Designing a nanobody against H/ACA ribonucleoprotein complex subunit 2

A surface that mixes charged helices with proline-rich loops poses a double chemical problem. Its carboxylates and exposed backbone groups need polar partners to replace the water they lose on burial, while its prolines and leucines need closely fitting nonpolar surfaces. The site considered here, on human H/ACA ribonucleoprotein complex subunit 2, is of this kind, and the binder is a nanobody of 124 residues. All structures and changes in binding come from a computational assessment of predicted interfaces, and none is measured.

Target sequence: MTKIKADPDGPEAQAEACSGERTYQELLVNQNPIAQPLASRRLTRKLYKCIKKAVKQKQIRRGVKEVQKFVNKGEKGIMVLAGDTLPIEVYCHLPVMCEDRNLPYVYIPSKTDLGAAAGSKRPTCVIMVKPHEEYQEAYDECLEEVQSLPLPL

Starting nanobody: EVQLVESGGGLVQPGGSLRLSCAASGFTSSGFGNIGWVRRAPGKGEELVARINTFDDYTSYADSVKGRFTISADISKNTAYLQMNSLRVEDTAVYYCAKIRRSYRRGSYEVAYWGQGTLVTVSS

This is the structural model for those sequences.
């Protein structure tokens, strides 16, 4: 079969974008029934970048128990949940806690990728990202997009 | 600090047109999220007439204005617009630019920031 000719926008940037989009689409099939709102591919990447910066400043909370503790204290932040987590009973109470407190939350499609963004070799089902002046602009951009997501059905 | 400044209101005859502008400041450079227009007429309360999500260009309209009003945004100018055509006396109201945000508590929207309002009067 004849191969497709190179894209006009440049092969490196276009190839990375195409690969990321196909990988993102593949992840969508594994999302649990409560994984809404789900971040777009672009917002997912922004969130991972913000998380990596927050890790360096020690401004994340990782895991259901630690995140619960911080939500109960009234801490500000964005809760980021992995939408491929099963069984949902592990964290299904966390969205309800956020809704009761008007706390922003969002799902991303991969617990493995969330773990990697948080500097872990193991999958991570939930983190809390706190605002911090070292990455405030990145945090504010993520927050604005999370707060613009559609309501769940 | 987020600020919203409306302009373009005035007196117009029925069937006429007006274009409202909302200059926004204090947002991030990549967009300003959901911007809408809320109108307040005597005895009618508040009505969200139009909304745009500037991240994906999704728009929605109240049934009372569908086909007559068009909302748009120019991210490079940090400005949202409401083109109002075929105006009716019933469109007379104070129109507020509003920054709209998801409300997790109520499962709906909430207005995070209000503009000062601009009066639109439709009469002969």
């Amino acid at each position: 079969m004849t191969k497709i000719k190179a894209d006009p926008d440049g092969p490196e940037a276009q190839a990375e974008a195409c690969s990321g989009e196909r990988t993102y689409q593949e992840l969508l099939v594994n999302q649990n029934p409560i994984a809404q709102p789900l971040a777009s591919r672009r917002l997912t990447r922004k969130l991972y970048k913000c998380i990596k910066k927050a890790v360096k400043q020690k401004q994340i909370r990782r895991g259901v128990k630690e995140v619960q503790k911080f939500v109960n204290k009234g801490e500000k932040g964005i809760m980021v949940l992995a939408g491929d987590t099963l069984p949902i009973e592990v964290y299904c109470h966390l969205p309800v806690m956020c809704e009761d407190r008007n706390l922003p939350y969002v799902y991303i499609p991969s617990k493995t990728d969330l773990g990697a963004a948080a500097g872990s070799k193991r999958p991570t089902c939930v983190i809390m990202v706190k605002p911090h002046e070292e990455y405030q602009e990145a945090y504010d951009e993520c927050l604005e997009e999370v707060q613009s997501l559609p309501l769940p059905l | 600090e987020v600020q919203l400044v409306e302009s373009g209101g005035g007196l117009v005859q029925p069937g006429g047109s007006l274009r409202l502008s909302c200059a926004a400041s204090g947002f991030t450079s990549s967009g300003f999220g959901n911007i809408g227009w809320v109108r307040r007429a005597p005895g009618k309360g508040e009505e969200l007439v139009a909304r745009i999500n500037t991240f994906d260009d999704y728009t929605s309209y109240a049934d009372s204005v569908k086909g007559r009003f068009t909302i748009s945004a120019d991210i490079s100018k940090n400005t949202a617009y409401l083109q109002m055509n075929s105006l009716r006396v019933e469109d007379t109201a104070v129109y507020y630019c509003a920054k709209i945000r998801r409300s997790y508590r109520r499962g709906s929207y909430e207005v995070a920031y209000w503009g000062q309002g601009t009066l639109v009067t439709v009469s002969s």

Numbering is sequential along each chain and follows no antibody scheme. In the starting model, binder Asn53 and Phe55 in CDR2 meet the target helix spanning Glu144 to Ser148, and binder Lys99 forms a salt bridge with target Glu144. Further along CDR3, Arg101 and Arg102 engage target Gln147, while Tyr104 and Arg105 reach the loop around target Asn102. Each new design is made from the best design so far.

1. With S30A, F32Y and Y104M introduced, predicted affinity falls far below that of the starting design, which is retained. Binder Tyr104 originally lies against target Asn102, Pro104 and Tyr105 and hydrogen-bonds to the backbone of target Val146, whereas Ser30 and Phe32 in CDR1 only graze the target. The mutant cannot be placed reliably. Methionine may be a poor substitute for the flat ring, but the mutations cannot be separated.

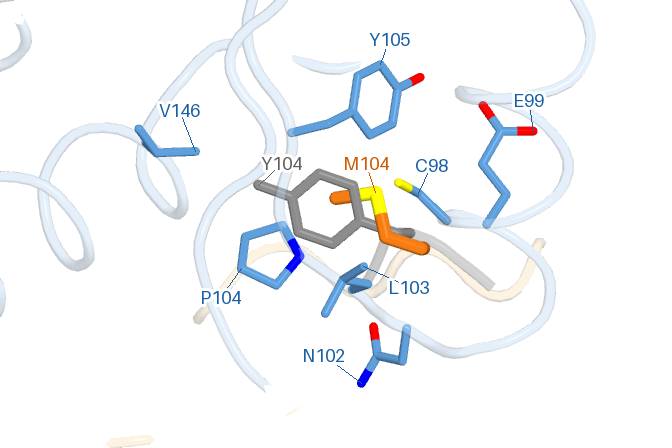
Y104M beside target Asn102, Pro104, Tyr105 and Val146, with the old side chain gray, the new one orange and target residues blue. These views use one predicted model apiece and draw its polar contacts as dashes; only those that persist from model to model count as bonds in the text.

2. The next design, G107L, brings essentially no predicted change from the best design so far and is not kept. Binder Gly107 in CDR3 only brushes target Leu151, while leucine reaches target Glu99 and Pro152. Binder Thr28 gains a hydrogen bond to target Asp140, and binder Arg102 leaves target Pro37. There appears to be room for a side chain here, although leucine yields no net benefit.

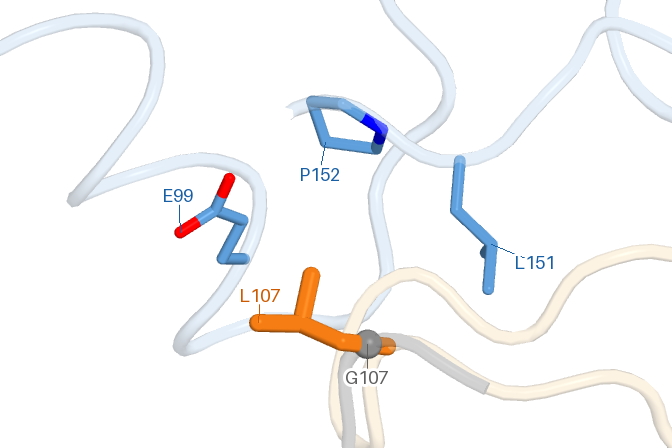
G107L with target Glu99, Leu151 and Pro152.

3. Where N34Y is made, modelled affinity drops steeply, and the mutation is discarded. Binder Asn34 in CDR1 sits just within reach of target Ser148, and with tyrosine there is no dependable binding geometry. A plausible inference is that the large ring cannot fit so near the target helix.

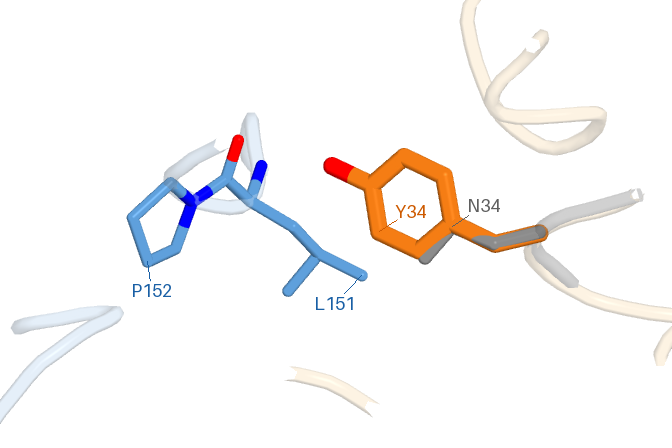
N34Y with target Leu151 and Pro152, the old binder laid onto the new pose.

4. If the binder undergoes F32H, its complex is expected to form far less readily, so Phe32 stays. This binder residue makes only marginal contact with target Glu144, yet the histidine variant has no well-defined pose. The contacts do not explain so large a loss. Phenylalanine may support the shape of CDR1 in a way that a smaller, more polar ring cannot.

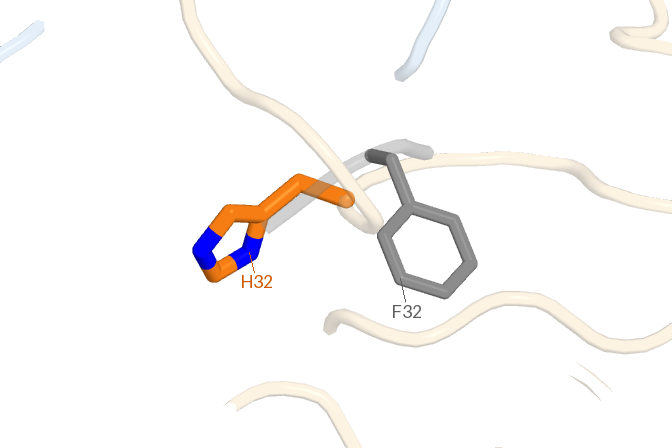
F32H, the old binder laid onto the new pose, with no target residue close enough to be drawn.

5. Assessed with G33D, R102Y and S108Y, the binder is predicted to underperform the starting design by a wide margin, and none of these is kept. Binder Arg102 originally rests on target Pro37 and Leu151 and hydrogen-bonds to the backbones of target Gln147 and Pro150, while binder Gly33 and Ser108 make only glancing contacts. No reliable complex emerges. Losing the arginine could be responsible, as could placing an aspartate near target Glu144.

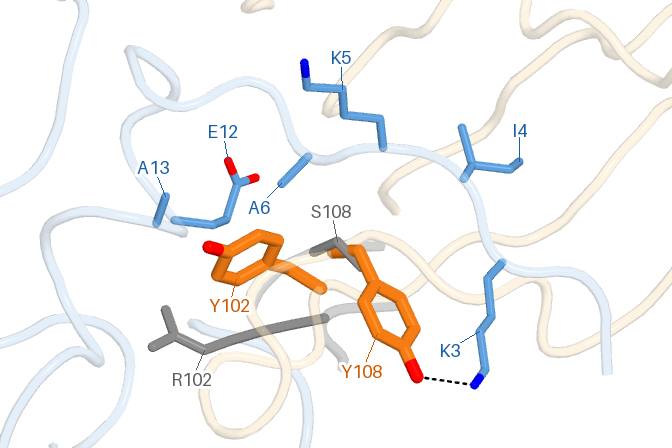
R102Y and S108Y with target Lys3, Ile4, Lys5 and Glu12, the old binder laid onto the new pose.

6. Predicted affinity after S30H, F32Q and Y104F stands far below that of the starting design, which remains the best so far. At binder position 104, phenylalanine keeps the ring that meets target Pro104 and Tyr105 but lacks the hydroxyl. The new pose is too uncertain to interpret. Since F32H alone is damaging, another polar replacement of binder Phe32 is a reasonable suspect.

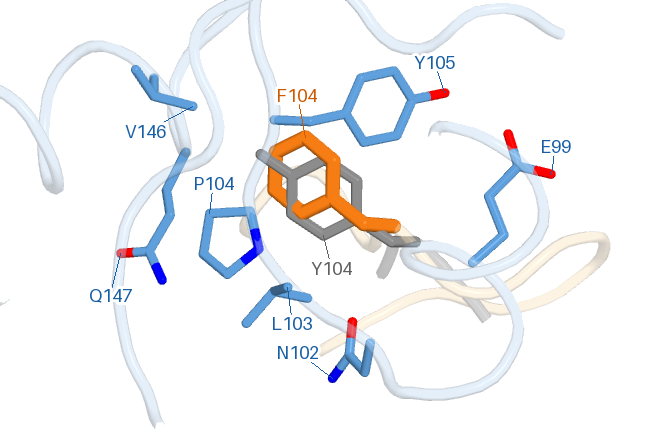
Y104F with target Asn102, Pro104, Tyr105, Val146 and Gln147.

7. With G33I, R101Y and R105Q introduced, computed affinity falls sharply, and the design is set aside. Beforehand, binder Arg101 hydrogen-bonds to target Gln147, and binder Arg105 to the backbone of target Asp100. Afterwards the binder has no trustworthy placement. The mutations remove positive charge near an acidic surface and add a branched side chain close to the target helix, and either could contribute.

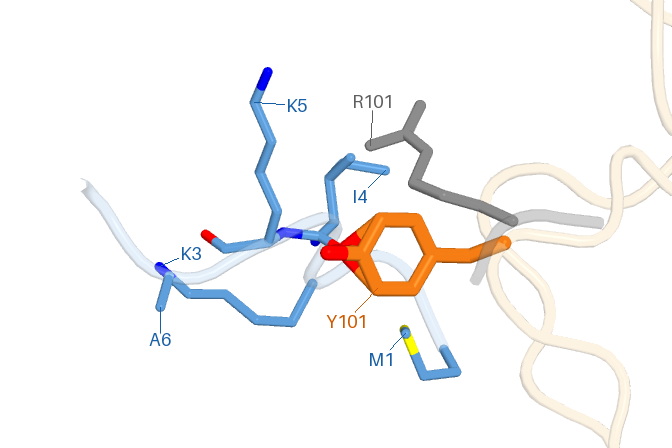
R101Y with target Met1, Lys3, Ile4 and Lys5, the old binder laid onto the new pose.

8. The single mutation R102I gives a large predicted regression from the best design so far and is not adopted. The arginine's contacts with target Pro37, Gln147, Pro150 and Leu151 give way to an unresolved pose. Arginine offers both a long aliphatic stem and a hydrogen-bonding tip, and the shorter, branched isoleucine probably cannot serve both purposes.

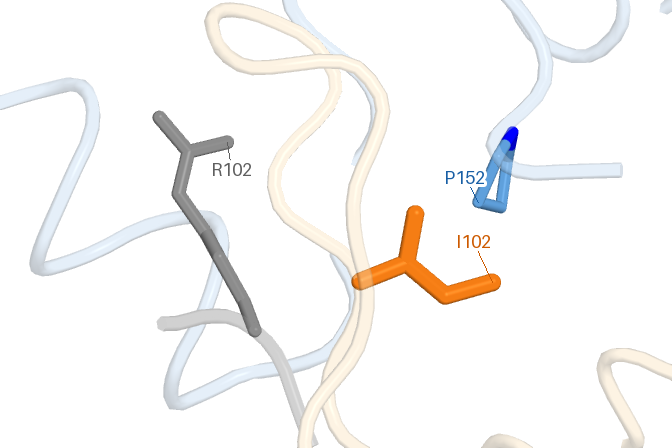
R102I with target Pro152, the old binder laid onto the new pose.

9. Where Y58D, Y104F and R106S are made, predicted affinity climbs, and this becomes the best design so far. Binder Phe104 gives up the tyrosine's hydrogen bond to target Val146 but keeps its other contacts and now lies against target Val146 and Gln147, which suggests that the hydroxyl is dispensable. Binder Arg102 exchanges contact with target Pro37 for Leu149. Binder positions 58 in CDR2 and 106 in CDR3 have no consistent target contact before or after, but indirect effects are possible, so the gain belongs to the whole set.

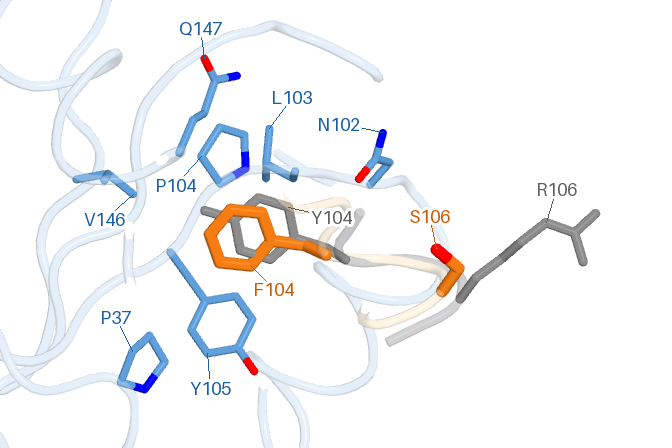
Y104F and R106S with target Asn102, Pro104, Tyr105, Val146 and Gln147.

10. If this binder undergoes G33K, N34Q and Y109M, the complex is predicted to form much less readily, and design 9 stands. Binder Gly33 and Asn34 lie at the margin of the target helix near Ser148, and Tyr109 in CDR3 rests on target Leu151. The mutant finds no convincing orientation. Crowding in CDR1 would agree with the N34Y result, although loss of the Tyr109 ring may also matter.

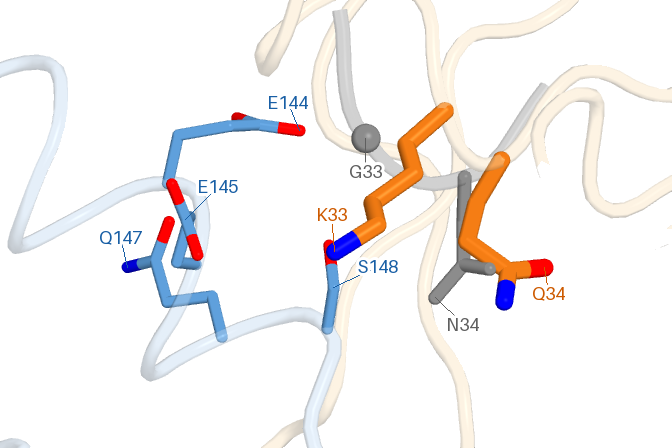
N34Q and G33K with target Glu144, Glu145, Gln147 and Ser148.

11. Assessed with R102F, F104K and R105Y, the binder falls far short of design 9 in predicted binding, and the mutations are dropped. The original CDR3 residues together span the target from Asp100 and Asn102 across to Gln147 and Leu151, and their replacements give no reliable pose. Removing binder Arg102 may be enough to explain this, and a lysine charge against target Pro104 and Val146 is also likely to be costly.

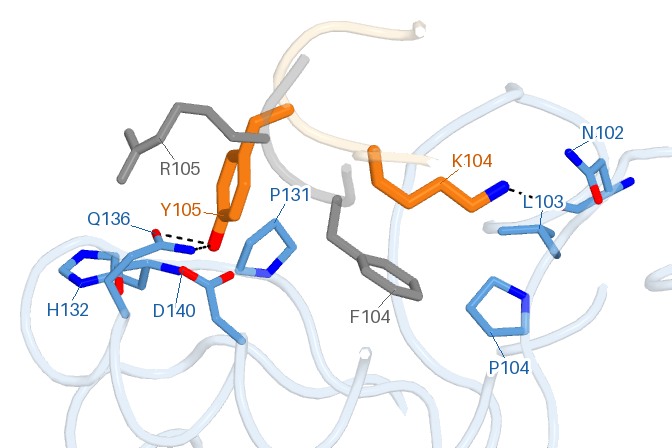
F104K and R105Y with target Asn102, Pro104, His132 and Asp140, the old binder laid onto the new pose.

12. Modelled affinity after N34A, S103N and R105S stands above that of design 9, and all are carried forward. Binder Ala34 settles against target Ser148 and hydrogen-bonds to it through its own backbone. Binder Ser105 bonds to the backbones of target Glu99 and Asn102, where arginine reached that of Asp100, while binder position 103 still only skims target Asn102. Elsewhere, binder Ser29 gains a hydrogen bond to target Glu137, and binder Ser30 and Arg51 meet target Glu141 and Pro150, respectively, though binder Arg102 leaves target Leu149. Smaller side chains may allow a closer approach, but no mutation is tested alone.

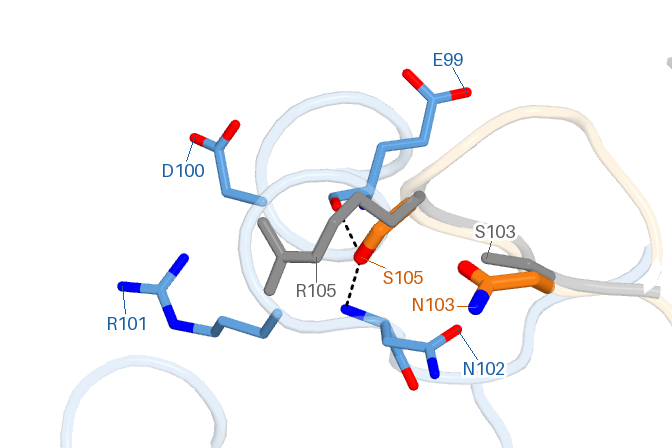
R105S and S103N with target Glu99, Asp100, Arg101 and Asn102.

13. With D58V, R102L and F104V introduced, predicted affinity falls greatly, leaving design 12 in place. Binder Asp58 is only just in contact with target Pro150, but binder Arg102 hydrogen-bonds to that proline's backbone, and binder Phe104 covers target Pro104, Tyr105 and Val146. The new complex cannot be modelled with confidence. Leucine lacks the arginine's polar tip and valine lacks the ring's breadth, making the CDR3 mutations the likelier causes.

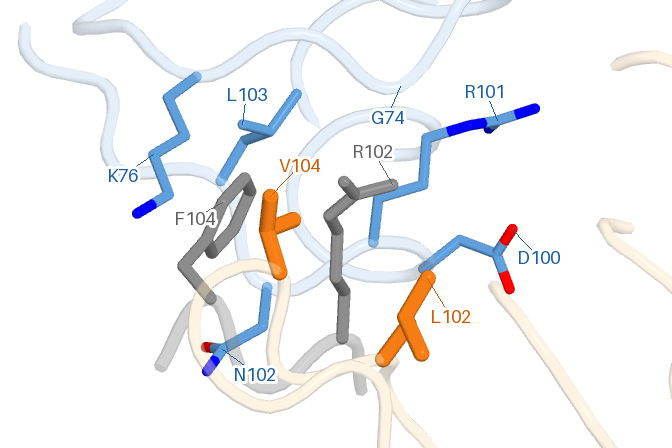
F104V and R102L with target Lys76, Asp100, Arg101 and Asn102, the old binder laid onto the new pose.

14. The combination A34G, N53S and R102L is a predicted regression from design 12 and is not retained. Binder Ala34 and Asn53 both hydrogen-bond to target Ser148, whereas Gly34 and Ser53 hold no steady contact. The binder adopts a different pose, in which Leu102 merely grazes target Lys46 and Glu141. A weakened hold around target Gln147 and Ser148 may account for the shift.

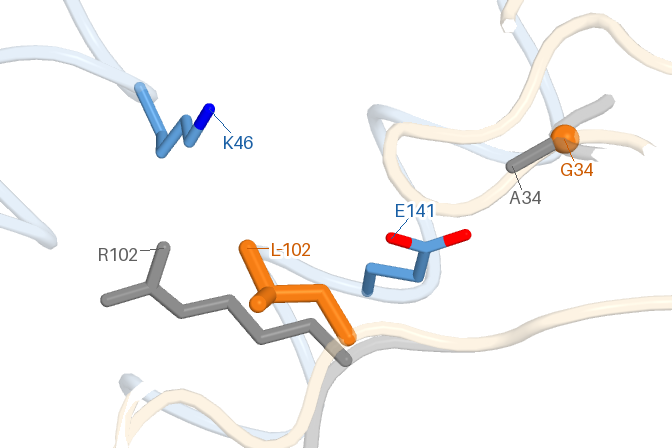
R102L and A34G with target Lys46 and Glu141, the old binder laid onto the new pose.

15. Where D58L is made, computed affinity is roughly preserved, and design 12 continues with Asp58. Leucine lies against target Pro150, which aspartate hardly reaches. Binder Arg51 gains a hydrogen bond to the backbone of target Leu149, and binder Phe104 meets target Leu103. However, binder Ser29 loses its bond to target Glu137, and binder Ser30 moves from target Glu141 to Asp140. These gains and losses may simply cancel.

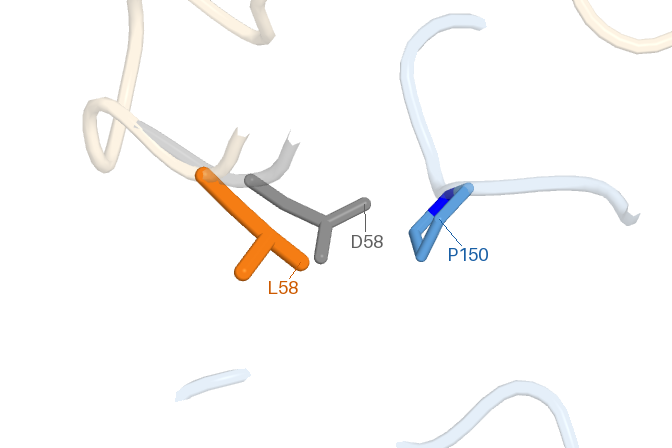
D58L with target Pro150.

16. If the binder undergoes G107Y, its complex is expected to form more readily than that of design 12, and the mutation is kept. Where glycine only brushes target Leu151, tyrosine lies against target Glu99 and hydrogen-bonds to it. Binder Tyr109 gains contact with target Pro150, while binder Ser29 loses its bond to target Glu137 and binder Arg102 its packing against target Gln147. Leucine also reaches Glu99 in design 2 without benefit, so the hydrogen bond may make the difference, although the surrounding sequences differ.

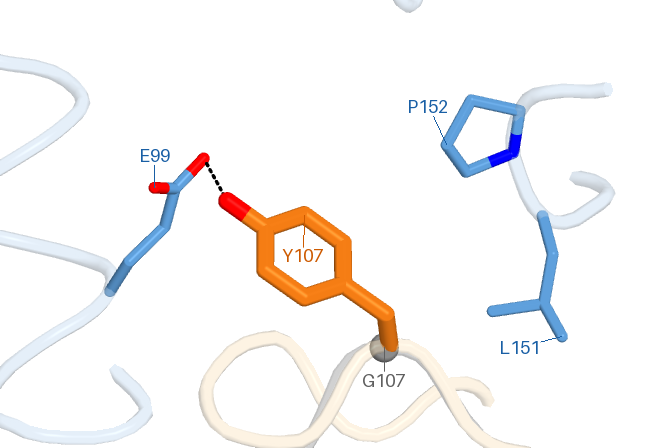
G107Y with target Glu99, Leu151 and Pro152.

17. Assessed with S30K, R102V and N103T, the binder is predicted to underperform design 16 severely, and the mutations are rejected. Binder Val102 keeps the backbone hydrogen bond with target Gln147 and the contact with Leu151, but loses target Pro37 and the bond to Pro150. Binder positions 30 and 103 remain peripheral. Elsewhere, binder Arg101 loses a salt bridge with target Glu144, binder Phe104 its packing against target Asn102, and binder Ser105 its bond to target Glu99. New contacts with target Pro150 and Leu153 evidently do not compensate. The result fits a need for arginine at binder position 102, without isolating it.

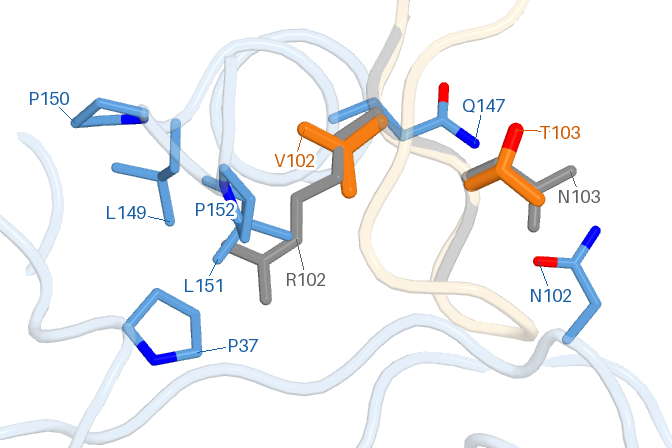
R102V and N103T with target Pro37, Asn102, Gln147, Pro150 and Leu151.

The best design overall is design 16, which carries N34A, Y58D, S103N, Y104F, R105S, R106S and G107Y. Its predicted binding is far better than that of the starting nanobody, and its interface is modelled with confidence.

Final nanobody: EVQLVESGGGLVQPGGSLRLSCAASGFTSSGFGAIGWVRRAPGKGEELVARINTFDDDTSYADSVKGRFTISADISKNTAYLQMNSLRVEDTAVYYCAKIRRNFSSYSYEVAYWGQGTLVTVSS

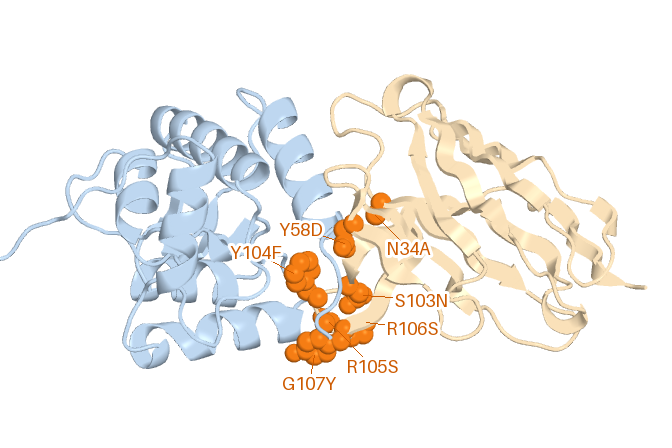
The whole final complex, with the target pale blue, the binder pale orange and the side chains that differ from the start as orange spheres.

The predictions favor a binder that holds both the target's segment from Glu144 to Leu151 and its neighbouring stretch from Glu99 to Tyr105. On the first, binder Lys99 and Arg101 supply positive charge to target Glu144, binder Phe55 lies along the helix, and binder Ala34, Arg51 and Asn53 hydrogen-bond to target Ser148. Binder Arg102 and Tyr109 combine nonpolar contact with hydrogen bonds to the target backbone at Pro150 and Leu151. On the second, the favored binder has a phenylalanine at 104 against target Pro104 and Tyr105, a small polar residue at 105 to meet the target backbone, and a tyrosine at 107 to engage target Glu99. Only this last gain is traced to a single mutation.

The predictions disfavor replacing binder Arg102 or Phe32, since every design that does so fares worse, including a single mutant at each position. They also argue against bulk at binder position 34. On the weaker evidence of combined mutations, they favor keeping Gly33 and avoiding non-aromatic residues at binder position 104. Hydrophobic contact added through leucine at binder position 58 or 107 brings no predicted gain, so the favored additions are those that both fit the surface and satisfy its polar groups.